Client: The target is a DUF1033 family protein from Carnobacteriaceae: MYQIFFTEGEYEPWWFFEDWQSLIIKKIDYPDLNDAKIAYREFTQELANQYPYQKEKEPYLAAYWCEEEMVYCESCEDDIQLFHGVMLLKDEKVLE

The starting antibody Fv is: VH: EVQLVESGGGLVQPGGSLRLSCAASGFTFSDYNMNWVRQAPGKGLEWVGEIKREKYGGTTHYAESVKGRFTISRDDSKNSLYLQMNSLKTEDTAVYYCARSRSPFGGGPPGYYGFDPWGQGTTVTVSS VL: DIVMTQTPLSLSVTPGQPASISCKSSQSLEELLALFYFNWVLQKPGQSPQRLIYEIDDRDSGVPDRFSGSGSGTDFTLKISRVEAEDVGVYYCMQSYGPATFGQGTKLEIK

This is the structural model for those sequences.
């Protein structure tokens, strides 16, 4: 099963730290990979129009942000960046 | 153009005091954390300390080698960073750099990812 | 404090040949959720330090794509695919998660 995950958190989605699933705010299932790829491109295009900063990692991992969206990090004693992530995964794993 | 310029270096005897300044321009100084880093002759880089931006209290942190002897301060109205050095030792002989930093994570401008920019440095010599 | 250990401390490279510098941290930056604080810094002869690579593998503006960074956990690597004369200088790894710490530096020279 292919999934598109939307994440929101204090680091880009592609780091996959142990609790990365806690960043998921939305999931959409796709039985067909080509349908998932098309949807991924549409979702990332929408976010690219909405946010001034973005970064992509192959395959199908993306992050979007703006400077106005920050959260306080107590251990940092400062603000840190909030990221909006989009990932296309197969069974919660990066595609080959 | 983002720029940092250090001044106030010179020759001082052991046990003496010296005050370094770092003048900032080309960015909103109050939005950033600031650092001092030194480099002894022929040696590598050594972090001296930091001061956080005032938004969250402007706390300072120091390397163990300088705690109790050095004090970092800032004056956001003058876009300036300071290093007060007391009880100087010969081991404090170095070129002193100021460097801008920001919160630990980062995408987007500015300077979110370590130290950028660095100043040109000012030389402190502690010698009898 | 997190100790950063570089190897080698000195490199002498024929122009056009690759170079590789390793950096090891005394604590896992991955376990600390601190990988983003890992940087490479270059100090060219007679100049102040300048940031080269941030967040392990992101090149600073103007840095040629022959420079690449990688790593995770405690082990990090800087590679130069084809060394040029302008690459001479001392390369430092650093972390800025806690009190900032630097590796000892690796001096790159041209043969």
């Amino acid at each position: 099963m292919y999934q598109i995950f939307f994440t929101e958190g204090e680091y880009e989605p592609w780091w996959f730290f142990e609790d990365w699933q806690s960043l998921i705010i939305k999931k959409i299932d796709y039985p067909d990979l080509n349908d998932a790829k098309i949807a991924y491109r549409e979702f990332t295009q929408e976010l690219a129009n909405q946010y001034p900063y973005q970064k992509e990692k192959e395959p199908y991992l993306a992050a979007y942000w703006c400077e106005e969206e920050m959260v306080y990090c107590e251990s940092c004693e400062d603000d840190i960046q909030l990221f909006h992530g989009v990932m296309l995964l197969k069974d919660e794993k990066v595609l080959e | 153009e983002v720029q940092l310029v250090e001044s106030g270096g010179g020759l001082v005897q052991p046990g003496g005091s010296l005050r370094l300044s770092c003048a900032a321009s080309g960015f909103t100084f109050s939005d950033y954390n600031m650092n001092w880093v030194r480099q002894a002759p022929g040696k590598g880089l050594e972090w001296v300390g930091e001061i956080k931006r005032e938004k969250y209290g402007g706390t300072t942190h120091y390397a163990e080698s300088v705690k109790g002897r050095f004090t970092i301060s800032r004056d956001d109205s003058k876009n300036s960073l300071y290093l007060q050095m007391n009880s100087l030792k010969t081991e404090d002989t170095a070129v002193y750099y100021c460097a801008r930093s920001r919160s630990p994570f980062g995408g987007g401008p500015p300077g979110y990812y370590g130290f950028d920019p660095w100043g040109q440095g000012t030389t402190v010599t502690v010698s009898s | 404090d997190i100790v950063m250990t570089q190897t080698p401390l000195s490199l002498s490279v024929t122009p056009g040949q690759p170079a590789s510098i390793s950096c090891k941290s005394s604590q896992s930056l991955e376990e600390l959720l601190a990988l983003f604080y890992f940087n490479w810094v270059l100090q060219k002869p007679g100049q102040s330090p300048q940031r080269l690579i941030y967040e392990i593998d992101d090149r600073d503006s103007g840095v040629p794509d022959r420079f690449s960074g990688s790593g995770s956990g405690t082990d990090f690597t800087l590679k130069i695919s084809r060394v040029e004369a302008e690459d001479v200088g001392v390369y430092y790894c650093m972390q800025s998660y806690g009190p900032a710490t630097f590796g000892q530096g690796t001096k790159l020279e041209i043969k």

Consultant: All structures and binding changes here come from a computational model assessing predicted interfaces, not from measurement.

Client: With each chain numbered sequentially, what does heavy Y56N do?

Consultant: Heavy Y56, in CDR-H2, lies against target Y72, D78 and D79 and hydrogen-bonds to D79. Predicted affinity is about the same, so the start remains the running best. Asparagine keeps only the D78 contact, and heavy G107 loses its backbone hydrogen bond to target W65. The aromatic ring appears dispensable here.

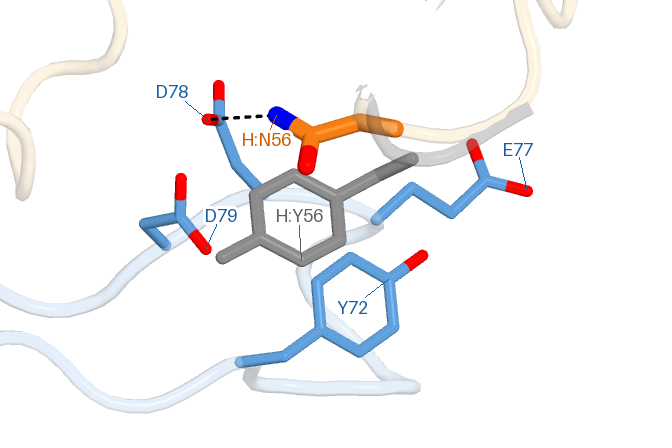
Heavy Y56N, with the old side chain gray, the new one orange, and target Y72, E77, D78 and D79 blue. Only one of the repeated predictions is pictured each time, with dashes for its possible hydrogen bonds; only those that persist from model to model count as bonds in the text.

Client: And heavy Y56G + heavy R102G?

Consultant: This removes the same tyrosine along with a CDR-H3 arginine that has no stable target contact. The variant is a far poorer predicted binder, and its placement is too uncertain to describe. Two glycines may loosen the loops, but neither mutation can be blamed alone.

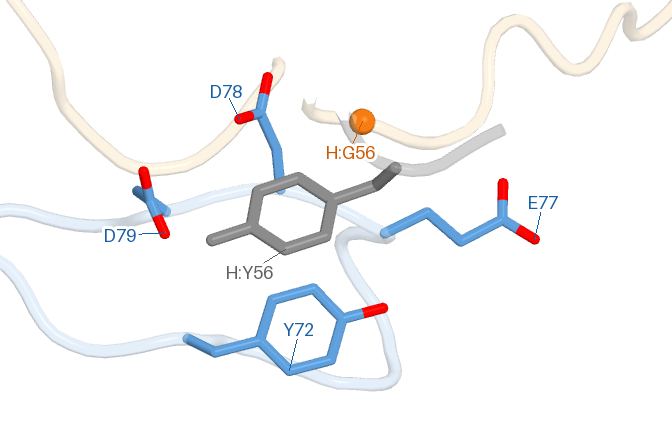
Heavy Y56G beside target Y72, E77, D78 and D79.

Client: What about heavy Y112M?

Consultant: Heavy Y112, in CDR-H3, rests on target I80 and Q81 and hydrogen-bonds to the Q81 backbone. The predicted effect is neutral. Methionine only grazes target E12, while heavy G107 and P109 lose their contacts with target W65 and Y53. These CDR-H3 contacts seem to contribute little.

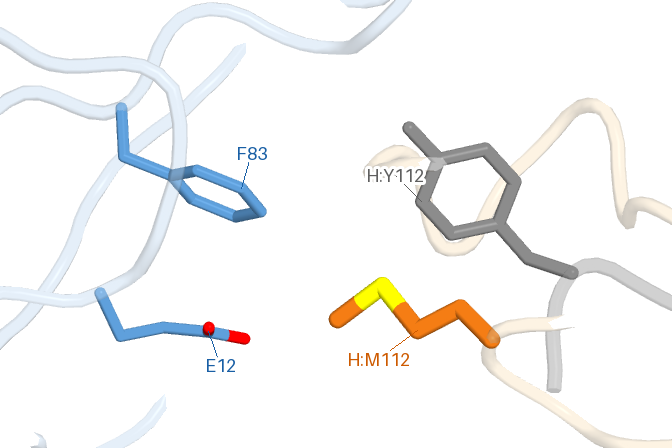
Heavy Y112M with target E12 and F83.

Client: How does heavy R53N fare?

Consultant: Heavy R53, in CDR-H2, leans on target D78 and forms salt bridges with D78 and D79. Predicted affinity falls. No reliable pose emerges, but a short, neutral side chain presumably cannot replace arginine's charge pairing with these aspartates.

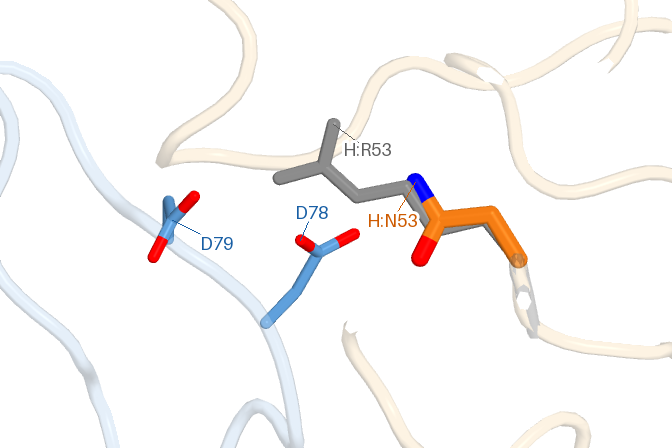
Heavy R53N beside target D78 and D79.

Client: What happens with light D58E?

Consultant: Light D58, in CDR-L2, forms a salt bridge with target K55. Predicted binding hardly changes. The longer glutamate reaches both target K55 and K57, while heavy P109 and Y112 lose packing against target Y53 and Q81. The gain and losses may cancel.

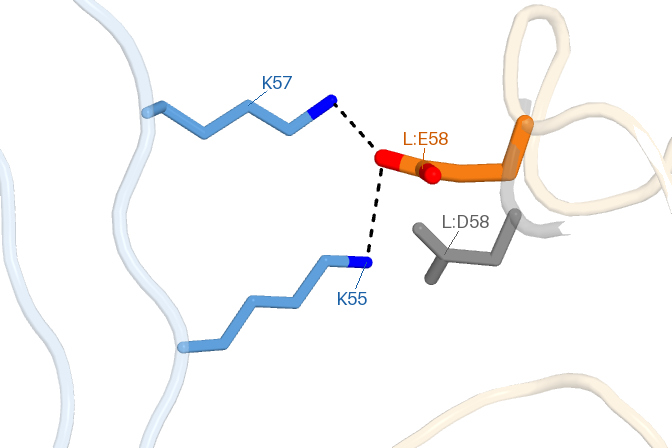
Light D58E with target K55 and K57.

Client: And heavy Y56K?

Consultant: This again replaces the tyrosine lying on target Y72, D78 and D79. The variant is predicted to bind more weakly. Its pose is uncertain, so contacts cannot explain why, but nearby acids evidently do not guarantee that a positive charge helps.

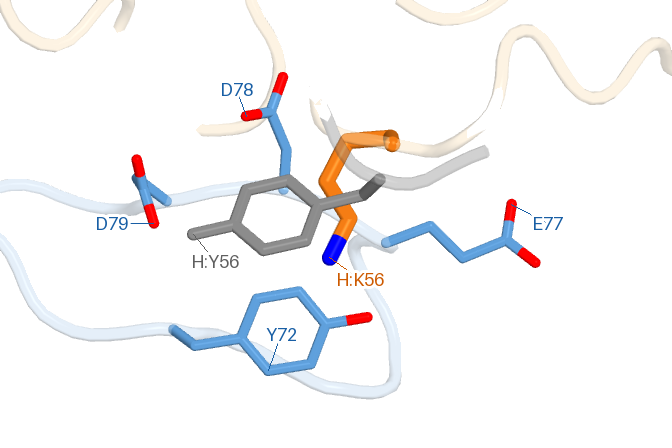
Heavy Y56K near target Y72, E77, D78 and D79.

Client: What does light F36P do?

Consultant: Light F36, in CDR-L1, sits against an aromatic patch of target Y11, W15 and F17. Predicted affinity rises, and this becomes the running best. Proline keeps the W15 contact and light L33 picks up target Y11, while CDR-H3 gives up contacts with target W65, Y53 and Q81. The contacts alone do not explain the gain; proline may hold the loop in a favorable shape.

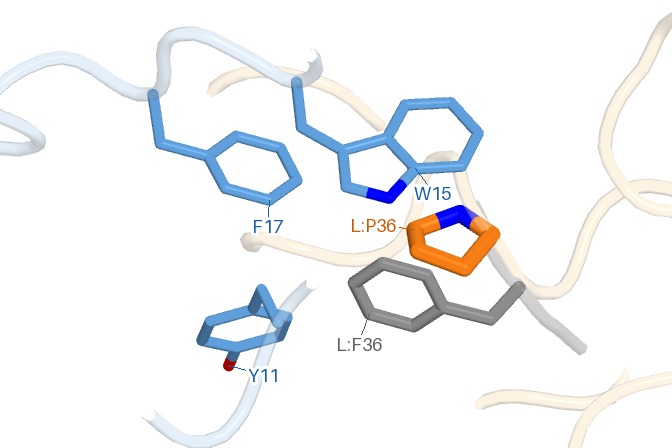
Light F36P with target Y11, W15 and F17.

Client: On that background, what about heavy R102K + heavy G107S?

Consultant: In CDR-H3, heavy R102 now just brushes target C76 and D78, and heavy G107 has no consistent partner. Predicted affinity stays level, so the pair is not kept. The lysine makes no lasting contact, and the serine settles against target E67 without evident net benefit.

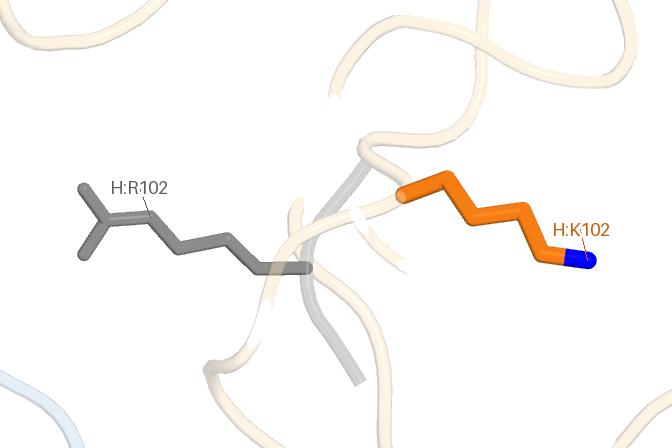
Heavy R102K, with no target residue close enough to draw.

Client: And light L33K?

Consultant: Light L33, in CDR-L1, touches target Y11 and F17. This step gives a far better predicted binder and a new running best. Lysine retains both contacts and adds a salt bridge to target D19. Its hydrocarbon stem probably does leucine's job against the rings, while its charged tip reaches the acid beside them.

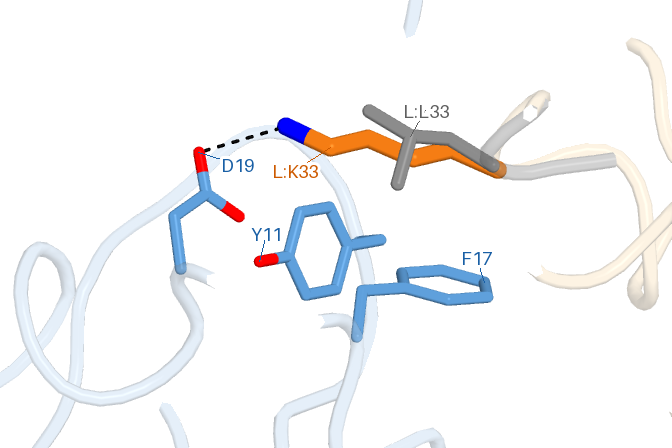
Light L33K with target Y11, F17 and D19.

Client: What does heavy Y56K do with both light mutations in place?

Consultant: The tyrosine still contacts target Y72, D78 and D79, with its hydrogen bond to D79. Predicted affinity falls sharply. The new lysine touches D78 and pairs with D79, but heavy K55 loses its own bridge to D79, and heavy T59 lets go of target E77. Light Y97 gains a hydrogen bond to target S75. The lysine may be competing with its neighbor for an acid that already has a partner.

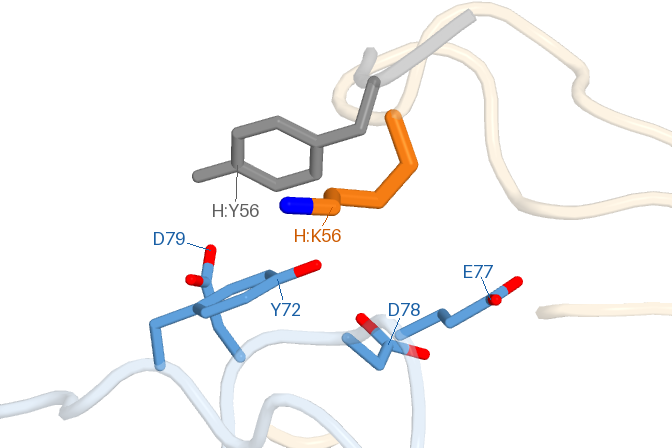
Heavy Y56K beside target Y72, E77, D78 and D79.

Client: How about heavy P104Y + light D57L?

Consultant: Heavy P104, in CDR-H3, skims target E67 and M70, and light D57, in CDR-L2, forms a salt bridge with target K57. The predicted effect is negative. The pose shifts, with tyrosine on target I80 and leucine scarcely reaching K57. Heavy R102, heavy Y112 and light I56 lose interactions with target D78, E12 and W15, respectively. Losing the K57 bridge is a plausible cost, though the two mutations cannot be separated.

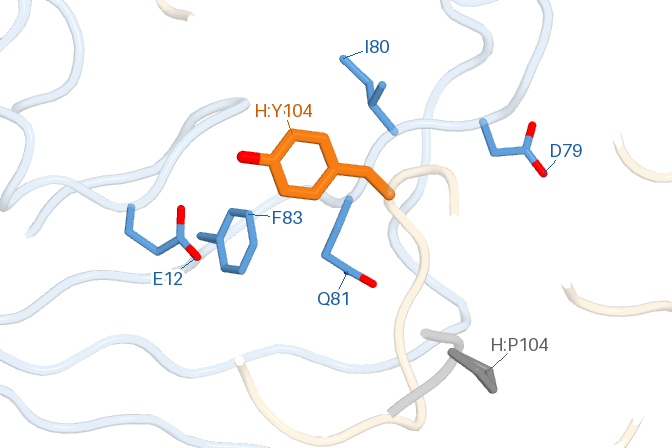
Heavy P104Y with target E12, D79, I80, Q81 and F83.

Client: And heavy P109G?

Consultant: Heavy P109, in CDR-H3, rests on target F83 in the running best. The variant is predicted to bind about as tightly and is not carried forward. Glycine makes only glancing contact with target W65. Heavy Y112 trades target E12 for Q81, heavy Y113 meets target Y11, and CDR-H2 loses some contact with target D78 and D79. The rearrangements seem to balance out.

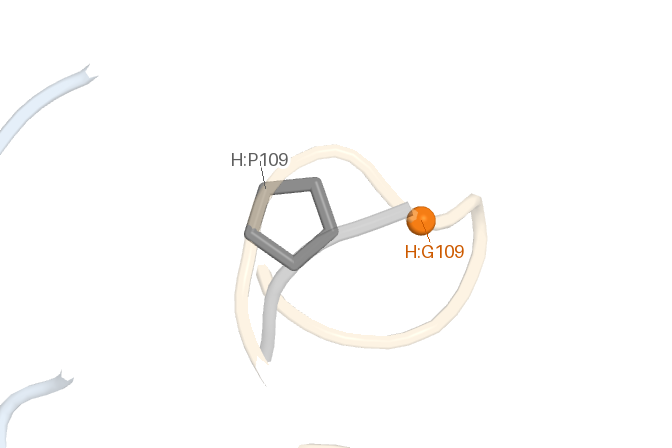
Heavy P109G, with no target residue near enough to show.

Client: What comes of heavy N33W + heavy Y113R?

Consultant: Heavy N33, in CDR-H1, now only grazes target D78, and heavy Y113, in CDR-H3, has no settled contact. The pair is predicted to bind more tightly and becomes the running best. Tryptophan covers target C76 and D78 and hydrogen-bonds to D78, while arginine lies along target Y11 and forms a salt bridge with E12.

The pose also shifts: among other changes, heavy K52 gains a bridge to target E77 and heavy R102 loses one to D78. Both new side chains combine packing with a polar bond to an acid, which may explain the gain, but neither can take the credit alone.

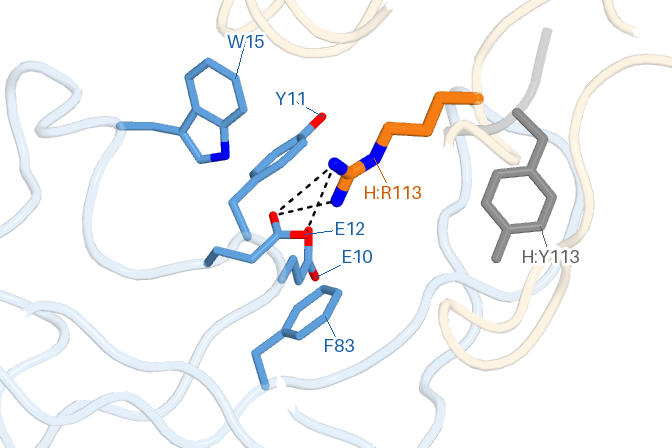
Heavy Y113R with target E10, Y11, E12, W15 and F83.

Client: What about heavy R53S?

Consultant: Heavy R53 still bridges target D78 and D79. The predicted effect is strongly negative. Serine finds no stable partner, the binder shifts, and heavy W33 loses its hold on target C76 and D78. New CDR-H3 contacts with target W65 and Y53 do not compensate. Together with heavy R53N, this suggests that the arginine anchors the binder on the acidic stretch.

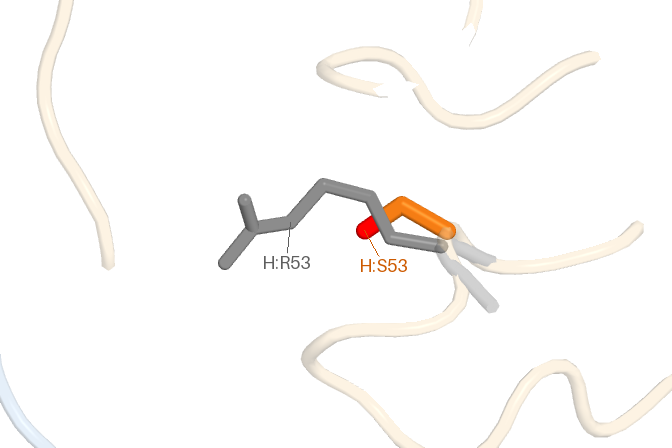
Heavy R53S, with no target residue within drawing range.

Client: And heavy K55H?

Consultant: Heavy K55, in CDR-H2, forms a salt bridge with target D79. Predicted affinity is essentially unchanged, and the running best stands. Histidine only brushes D79, while light K33 gains packing on target Y11 as heavy R113 loses it. This bridge appears less important than those of heavy R53.

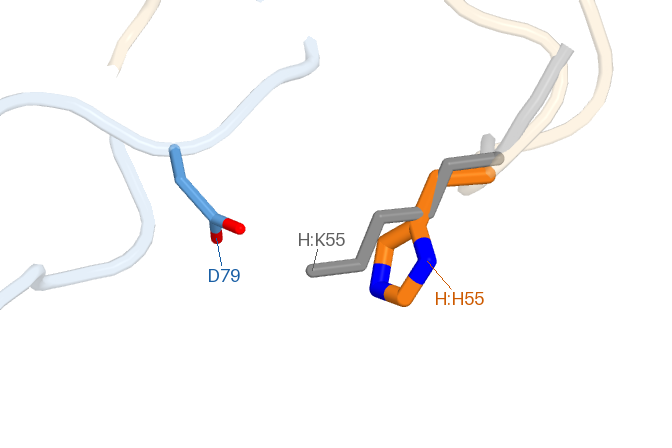
Heavy K55H beside target D79.

Client: Which design ranks highest overall?

Consultant: The one carrying light F36P + light L33K + heavy N33W + heavy Y113R. It is a far better predicted binder than the start, with a confidently modelled interface.

Its sequence is: VH: EVQLVESGGGLVQPGGSLRLSCAASGFTFSDYWMNWVRQAPGKGLEWVGEIKREKYGGTTHYAESVKGRFTISRDDSKNSLYLQMNSLKTEDTAVYYCARSRSPFGGGPPGYRGFDPWGQGTTVTVSS VL: DIVMTQTPLSLSVTPGQPASISCKSSQSLEELKALPYFNWVLQKPGQSPQRLIYEIDDRDSGVPDRFSGSGSGTDFTLKISRVEAEDVGVYYCMQSYGPATFGQGTKLEIK

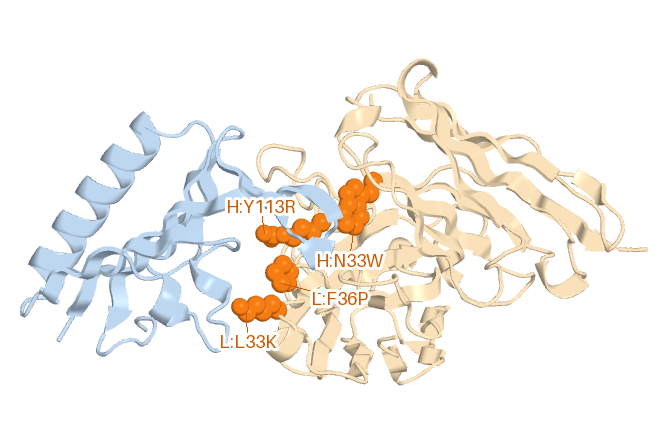
The whole final complex, with the target pale blue, the binder pale orange, and side chains that differ from the start as orange spheres.

Client: What does this target want from a binder?

Consultant: At the target's acidic E77, D78 and D79, the predictions favor arginine at heavy 53, with heavy K52 and H61 supplying nearby polar contacts. Heavy 56 accepts tyrosine or asparagine, and heavy 55 lysine or histidine. Tryptophan at heavy 33 and arginine at heavy 113 are favored as a pair, reaching target D78 and E12.

At the target's aromatic Y11, W15 and F17, they favor proline at light 36, beside light L35, and especially lysine at light 33, which both packs and reaches target D19. Acids at light 57 and 58 complement target K55 and K57, with either aspartate or glutamate serving at 58. Heavy 109 and 112 tolerate the substitutions tried.

The predictions argue against short, neutral residues at heavy 53 and against lysine at heavy 56, despite the surrounding acids. They also disfavor heavy Y56G + heavy R102G and heavy P104Y + light D57L, each judged only as a pair. Overall, they favor side chains that preserve packing while reaching a charge that still needs a partner.